# A nanobody interface with TonB

The target was TonB from Desulfovibrionaceae, an energy transducer that powers transport across the bacterial outer membrane.

Target sequence: MPPSAHVGQGPAAPVPGRVGAFLAYEMDQVDQRPSIVRRSSVEYPSRARRRAIEGRVVVQLVVDTEGRARECRIRSAEPGGWFEEAALAAAEKMRFMPGRIKGKAVNTVVLVPFSFSLR

Starting nanobody sequence: EVQLVESGGGLVQPGRSLTLSCAASGFTVSSSLMGWYRQAPGKQRELVAAIIGDSTLYADSVKGRFTISRDNAKNSIYLQMNSLRPEDTALYYCAKLEPSLNVLSPDDDNDYWGQGTQVTVSS

Predicted complex (target, then binder):
Amino acid sequence: MPPSAHVGQGPAAPVPGRVGAFLAYEMDQVDQRPSIVRRSSVEYPSRARRRAIEGRVVVQLVVDTEGRARECRIRSAEPGGWFEEAALAAAEKMRFMPGRIKGKAVNTVVLVPFSFSLR
Amino acid sequence: EVQLVESGGGLVQPGRSLTLSCAASGFTVSSSLMGWYRQAPGKQRELVAAIIGDSTLYADSVKGRFTISRDNAKNSIYLQMNSLRPEDTALYYCAKLEPSLNVLSPDDDNDYWGQGTQVTVSS
Repeated sequence: MPPSAHVGQGPAAPVPGRVGAFLAYEMDQVDQRPSIVRRSSVEYPSRARRRAIEGRVVVQLVVDTEGRARECRIRSAEPGGWFEEAALAAAEKMRFMPGRIKGKAVNTVVLVPFSFSLR
Repeated sequence: EVQLVESGGGLVQPGRSLTLSCAASGFTVSSSLMGWYRQAPGKQRELVAAIIGDSTLYADSVKGRFTISRDNAKNSIYLQMNSLRPEDTALYYCAKLEPSLNVLSPDDDNDYWGQGTQVTVSS
């Protein structure tokens, strides 16, 4: 049996990081990843619709132990200045099955991509 | 082919109980994210309860009154509804949910839904 880091010392417990007011784990640290159980329809900004502007926003958020979106922040927006508010509003209304470590619900940082398309 | 068939709805008086059933075929419920949703006339469809593995989640309005459960041998999920109220009146749907975190256009639907079963709570 070849030795490896996880055989020779037993696994180190995952350590959460701080995200705003929360201590939260990354997606690769949890045994069960969060899943969306309530999608929110994304409101297309009227200024963007009138000018036929499309885009993509990635929202970073913490899924808390009750499955609610917390600490929603813009990670990226392309183009900037058009879709951020719509994406944050949609993200705040979402519900998730929480992430888990060994059967216990934990706060988990997730990235949620939003696509704004006129088709 | 994924199929979800709800049953057990009906007309009941406030304070009574009902059990809804959802028989699934074409996939294994024990390894899937499953949920009960409801839609009242003129309202958006809302989450009632969800289950994956040993984990459950409930809407605040139903906590303590409703219980989601799974029978792996029958490939089915259930919703036990106790202490029913008039505001619980809705069409109740069973769903198999896709676990993707992408929020795409409204036309991109990776979830599967049953036909729904009507629950009416009235004096």

The site consisted mainly of β-strands and adjoining loops. Target Val37 was surrounded by binder Leu33, Leu47, Ala50 and Leu97, while the binder's CDR2 loop covered target Met97 and its CDR3 loop paired with the target backbone at Pro113 and Ser115. Numbering is sequential along each chain and follows no antibody scheme.

All structures and outcomes here were computed rather than measured, and real binding may differ.

## 1. L57W

L57W, in CDR2, came out behind the starting design in the prediction. Leucine had rested against target Met97, whereas the tryptophan variant could not be placed reliably. The broad indole ring may have been too bulky for this contact.

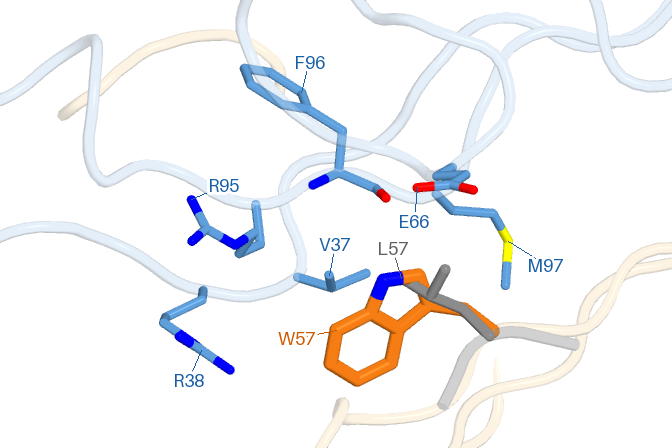
L57W near target Val37, Arg95 and Met97, with the old side chain gray, the new one orange and target residues blue. Here and below, any dashes link polar atoms that lie close in one sampled model; a bond that most other predictions lack is treated as absent in the text.

## 2. S55G

With S55G, also in CDR2, the modelled interface improved, and the substitution was kept. Serine had lain against target Arg100 and hydrogen-bonded to it. Glycine only grazed target Gln32, Met97 and Arg100, but binder Leu57 gained a contact with target Arg95. Glycine's small size and backbone freedom may have let the loop settle in a way that outweighed the lost bond.

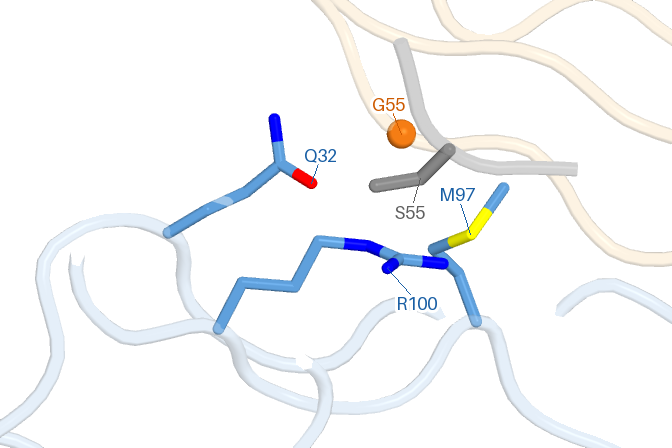
S55G beside target Gln32, Met97 and Arg100.

## 3. P99S

P99S, in CDR3, fell far behind the best design so far in the prediction. Proline had only brushed target Pro34, Ser35 and Ile36, yet the serine variant had no dependable placement. Such light contacts do not explain the loss, which may reflect proline's ability to restrain a loop.

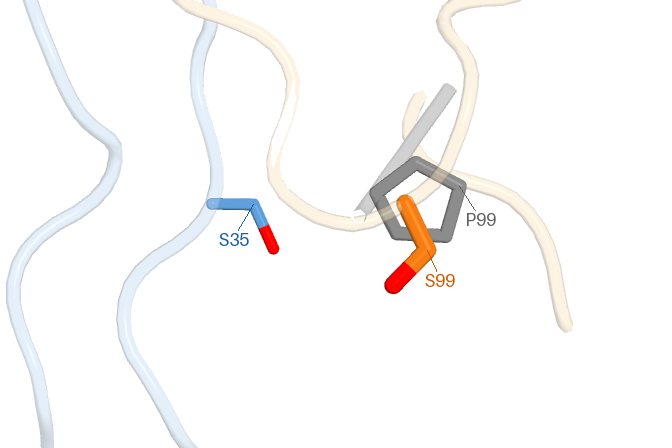
P99S laid onto the earlier design's pose, near target Ser35.

## 4. P106S

The prediction put P106S ahead, and this CDR3 substitution was carried forward with S55G. Neither residue made a lasting contact with the target. Nearby, binder Ser105 gained packing against target Phe116, while binder Leu101 lost touch with target Met27. Releasing the proline constraint plausibly helped the neighbouring serine fit.

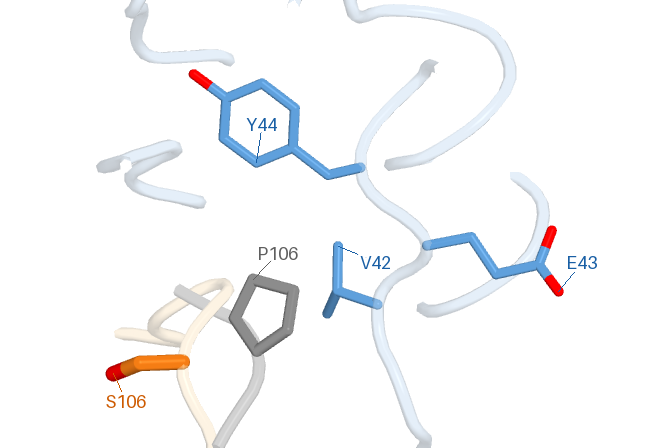
P106S with target Val42, Glu43 and Tyr44.

## 5. S105R

The modelled interface deteriorated with S105R. This CDR3 serine had paired backbone to backbone with target Ser115, hydrogen-bonded to the main chain of target Ser115 and Ser117, and lain against target Phe116. Arginine merely skimmed those serines, and binder Val103 lost its backbone bonds to target Pro113 and Ser115. A long side chain apparently disrupted the close pairing of the chains.

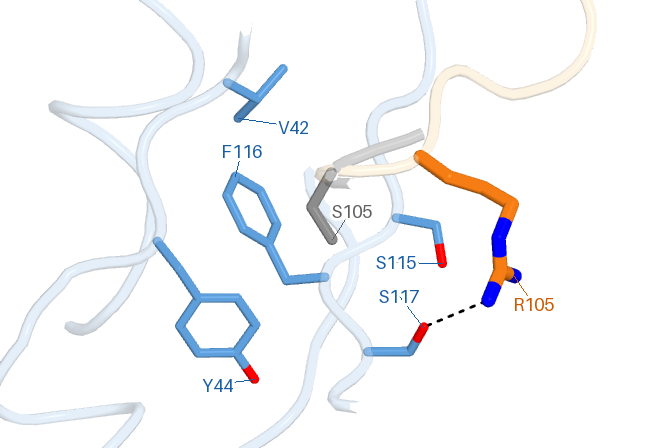
S105R near target Tyr44, Ser115, Phe116 and Ser117.

## 6. S105E

S105E also came out behind in the prediction. Of serine's contacts, glutamate kept only a faint touch on target Ser115. Binder Lys63 gained a salt bridge to target Glu66, but binder Ile52, Glu98 and Val103 lost backbone hydrogen bonds to target Gln32, Arg39 and Ser115, respectively. Since both charges fared worse, serine's small size and hydroxyl probably mattered more than charge.

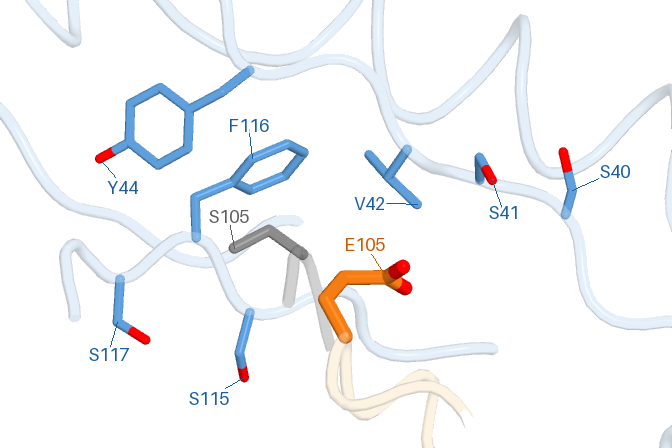
S105E near target Val42, Tyr44, Ser115 and Phe116.

## 7. L33K

L33K, in CDR1, made the modelled interface deteriorate sharply. Leucine had formed part of the nonpolar enclosure around target Val37, and with lysine the binder's position became uncertain. Burying a charge beside valine would be expected to cost hydration with little in return.

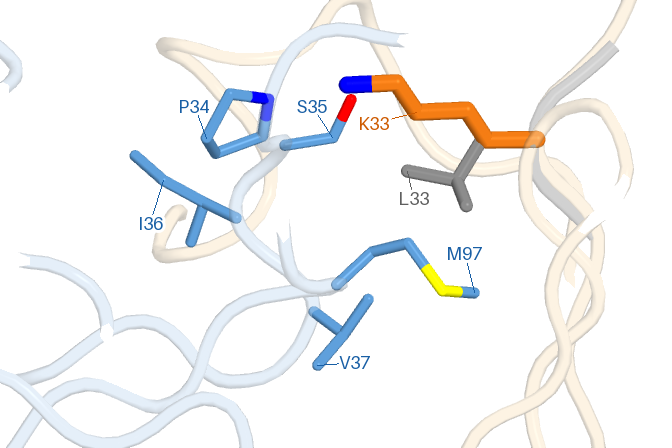
L33K laid onto the earlier design's pose, near target Ile36, Val37 and Met97.

## 8. P99K

In the prediction, P99K trailed the best design so far. Lysine made a backbone hydrogen bond to target Ser35, which proline had only grazed, but binder Glu98 lost its backbone bond to target Arg39. Both replacements at this position were consistent with proline shaping CDR3, although the contacts did not reveal why lysine cost less than serine.

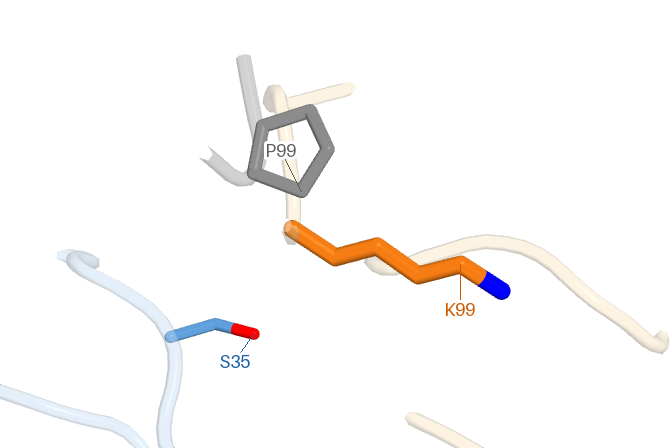
P99K beside target Ser35.

## 9. V103L

V103L, in CDR3, came out behind in the prediction. Valine had nestled against target Met94 and Phe114 while its backbone paired with target Pro113 and Ser115. Leucine lay against target Val112 instead. Binder Leu101 regained target Met27, but hydrogen bonds from binder Glu98 to target Arg39 and from binder Ser105 to target Ser117 disappeared. Compact, β-branched valine favors an extended backbone and probably suited the pairing better.

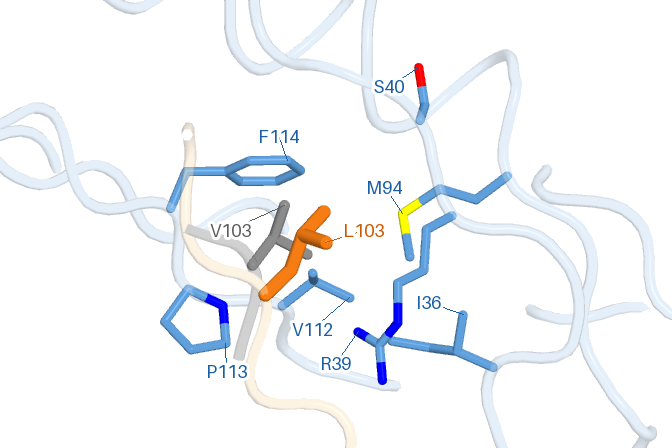
V103L among target Met94, Val112, Pro113 and Phe114.

## 10. L101G

A large deterioration of the modelled interface followed L101G. This CDR3 leucine had been seated against target Ser35, Ile36, Phe96 and Val110, and no reliable arrangement emerged with glycine. The substitution probably removed a hydrophobic anchor while also loosening the loop.

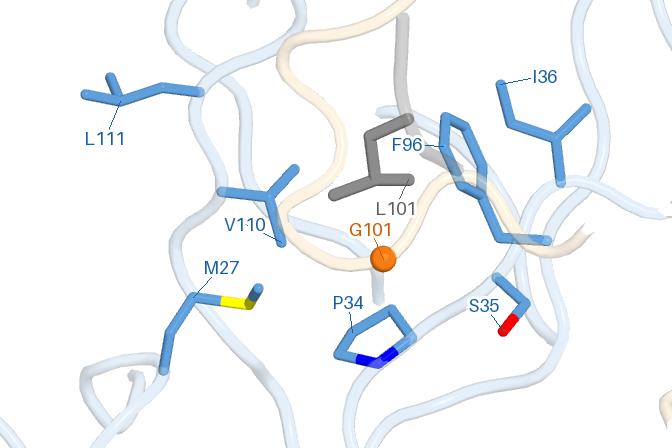
L101G laid onto the earlier design's pose, near target Ser35, Ile36, Phe96 and Val110.

## 11. L57F

The prediction placed L57F behind the best design so far. Phenylalanine kept leucine's contact with target Met97 but exchanged target Arg95 for Val37, with which binder Leu33 and Leu97 lost contact. The ring seemed to intrude on existing packing, suggesting, as tryptophan had, that aromatic bulk fitted poorly here.

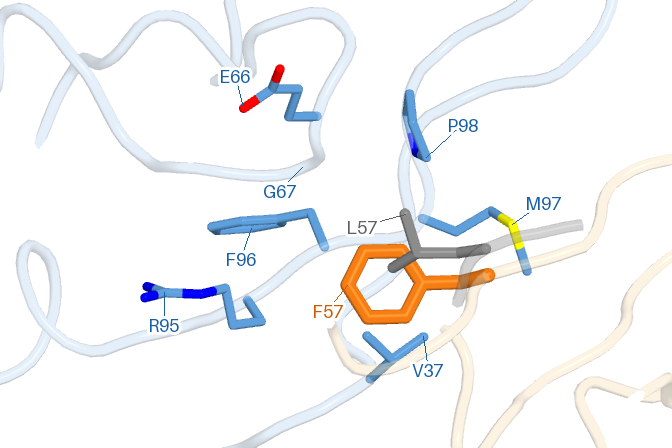
L57F near target Val37, Arg95 and Met97.

## 12. A50Y

A50Y, in CDR2, finished far behind in the prediction. Alanine's methyl group had sat directly against target Val37, whereas the tyrosine variant found no convincing placement. There was probably too little room for a phenol ring in this cluster.

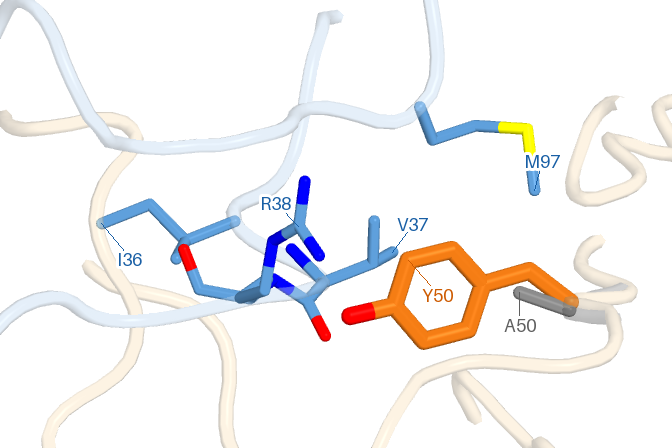
A50Y laid onto the earlier design's pose, near target Ile36, Val37, Arg38 and Met97.

## 13. D107G

D107G greatly improved the modelled interface and was retained alongside S55G and P106S. Neither aspartate nor glycine at this CDR3 position touched the target consistently, but binder Asp109 gained packing against target Arg39. That contact alone hardly explained so large a change. Glycine may have eased a turn or reduced repulsion within a run of aspartates.

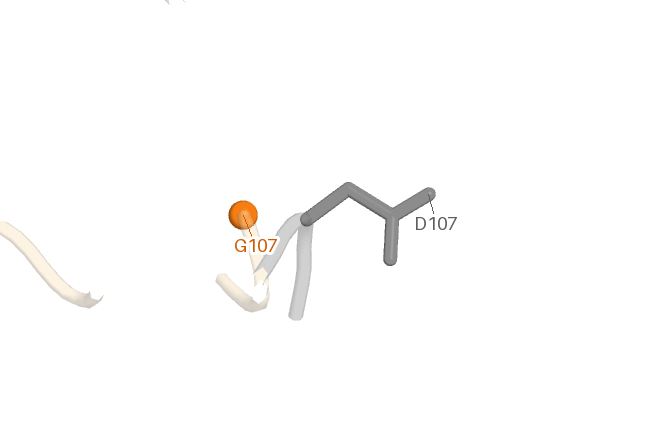
D107G, with no target residue close enough to be drawn.

## 14. I51L

With I51L, the prediction dropped far behind the new best design. This CDR2 isoleucine had scarcely reached target Met97, yet its isomer left the complex poorly defined. The direct contacts offered no explanation; isoleucine may have supported the loop from within the nanobody.

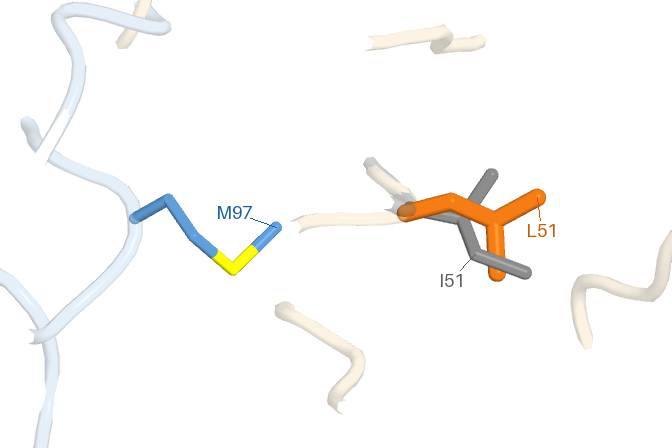
I51L laid onto the earlier design's pose, near target Met97.

## 15. V103S

The modelled interface deteriorated severely with V103S. Serine only brushed target Arg39, giving up valine's packing and backbone pairing. Binder Leu104 took up contact with target Met94, but binder Ser105 lost its hydrogen bonds to target Ser115, and binder Glu98 its bond to target Arg39. Together with round 9, this suggested that the position needed both nonpolar surface and valine's shape.

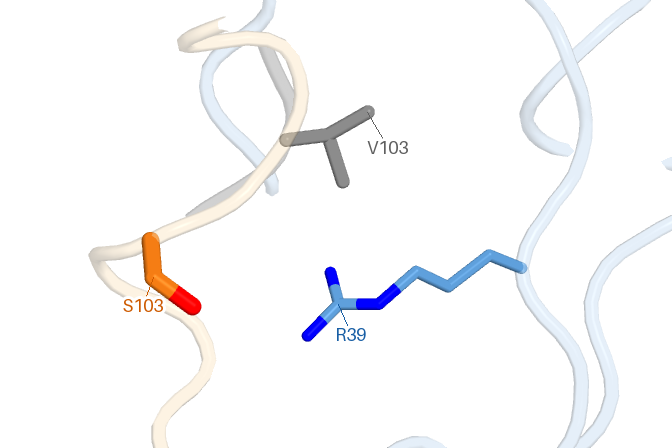
V103S near target Arg39, with the old binder laid onto the new pose.

## 16. G55Y

G55Y came out far behind in the prediction. Tyrosine pressed against target Gln32, Arg100 and Gly103, and binder Asn102 gained a backbone hydrogen bond to target Arg39. However, binder Ile52 and Thr56 lost their backbone bonds to target Gln32 and Arg100, respectively. The ring may have held CDR2 away from the surface, consistent with glycine also outperforming serine.

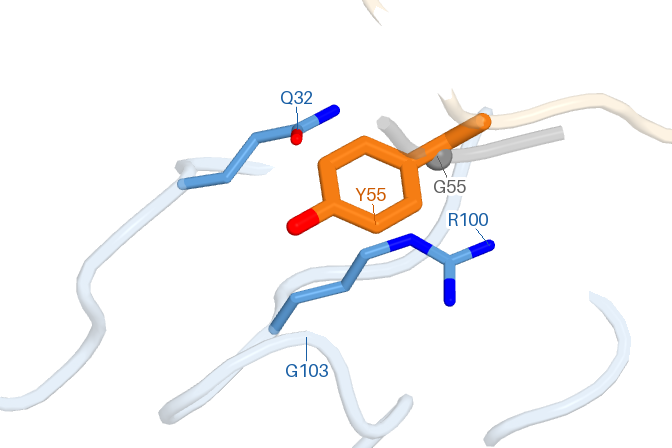
G55Y beside target Gln32, Arg100 and Gly103.

## 17. N102R

N102R, in CDR3, caused the modelled interface to deteriorate. Asparagine had lightly touched target Arg39 and Pro113; arginine made a backbone hydrogen bond to the former and lay against the latter. Binder Ser100 also gained a backbone bond to target Arg39, but binder Asp111 lost its salt bridge to it. The added positive charge may have disturbed that pairing.

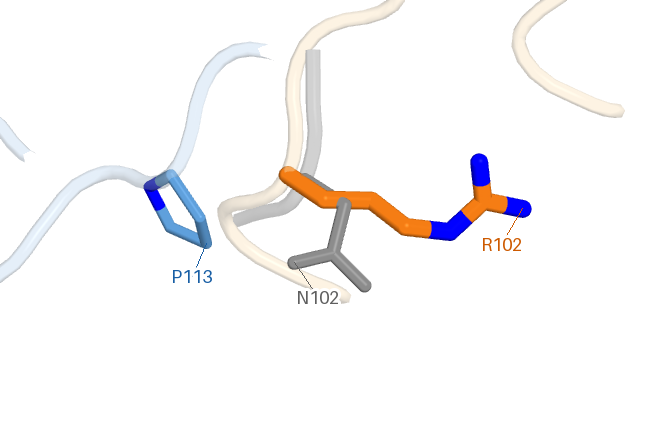
N102R beside target Pro113.

## The resulting design

The best design overall was S55G/P106S/D107G, from round 13, which came out far ahead of the start and had a confidently predicted interface.

Final sequence: EVQLVESGGGLVQPGRSLTLSCAASGFTVSSSLMGWYRQAPGKQRELVAAIIGDGTLYADSVKGRFTISRDNAKNSIYLQMNSLRPEDTALYYCAKLEPSLNVLSSGDDNDYWGQGTQVTVSS

In this model, binder Asp109 and Asp111 formed salt bridges with target Arg39, and binder Asp108 with target Arg119. Framework residues contributed too: binder Tyr37 hydrogen-bonded to the backbone of target Val37, while binder Asp60 and Lys63 paired with target Arg68 and Glu66, respectively.

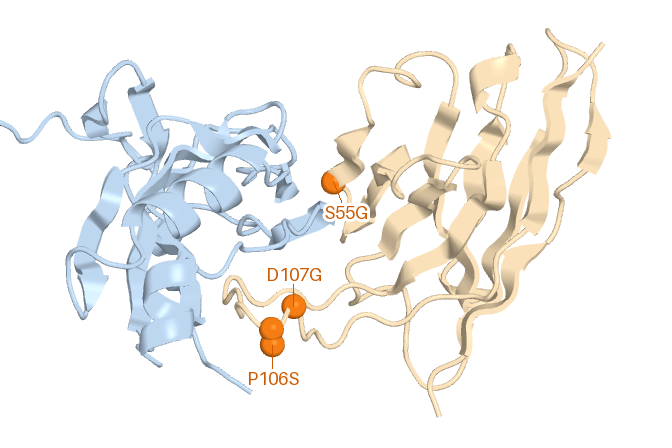
The whole final complex, with the target pale blue, the binder pale orange and side chains that differ from the start as orange spheres.

## What this target wants from a binder

The predictions favored closely fitted nonpolar side chains: binder Leu33 and a small Ala50 against target Val37, binder Leu57 on target Met97, and binder Leu101 against target Ile36, Phe96 and Val110. They also favored CDR3 backbone pairing with target Pro113 and Ser115, supported by the binder's β-branched Val103 and small, polar Ser105, with acidic residues facing target Arg39 and Arg119.

Binder positions with little direct contact mattered as well. The preferred residues were glycine at 55 and 107, serine at 106, proline at 99 and isoleucine at 51. The predictions disfavored aromatic bulk at 50, 55 and 57, positive charge at 33 and 102, long charged side chains at 105, and loss of hydrophobic bulk at 101 or 103. New contacts generally failed to compensate when the existing backbone hydrogen bonds were disturbed.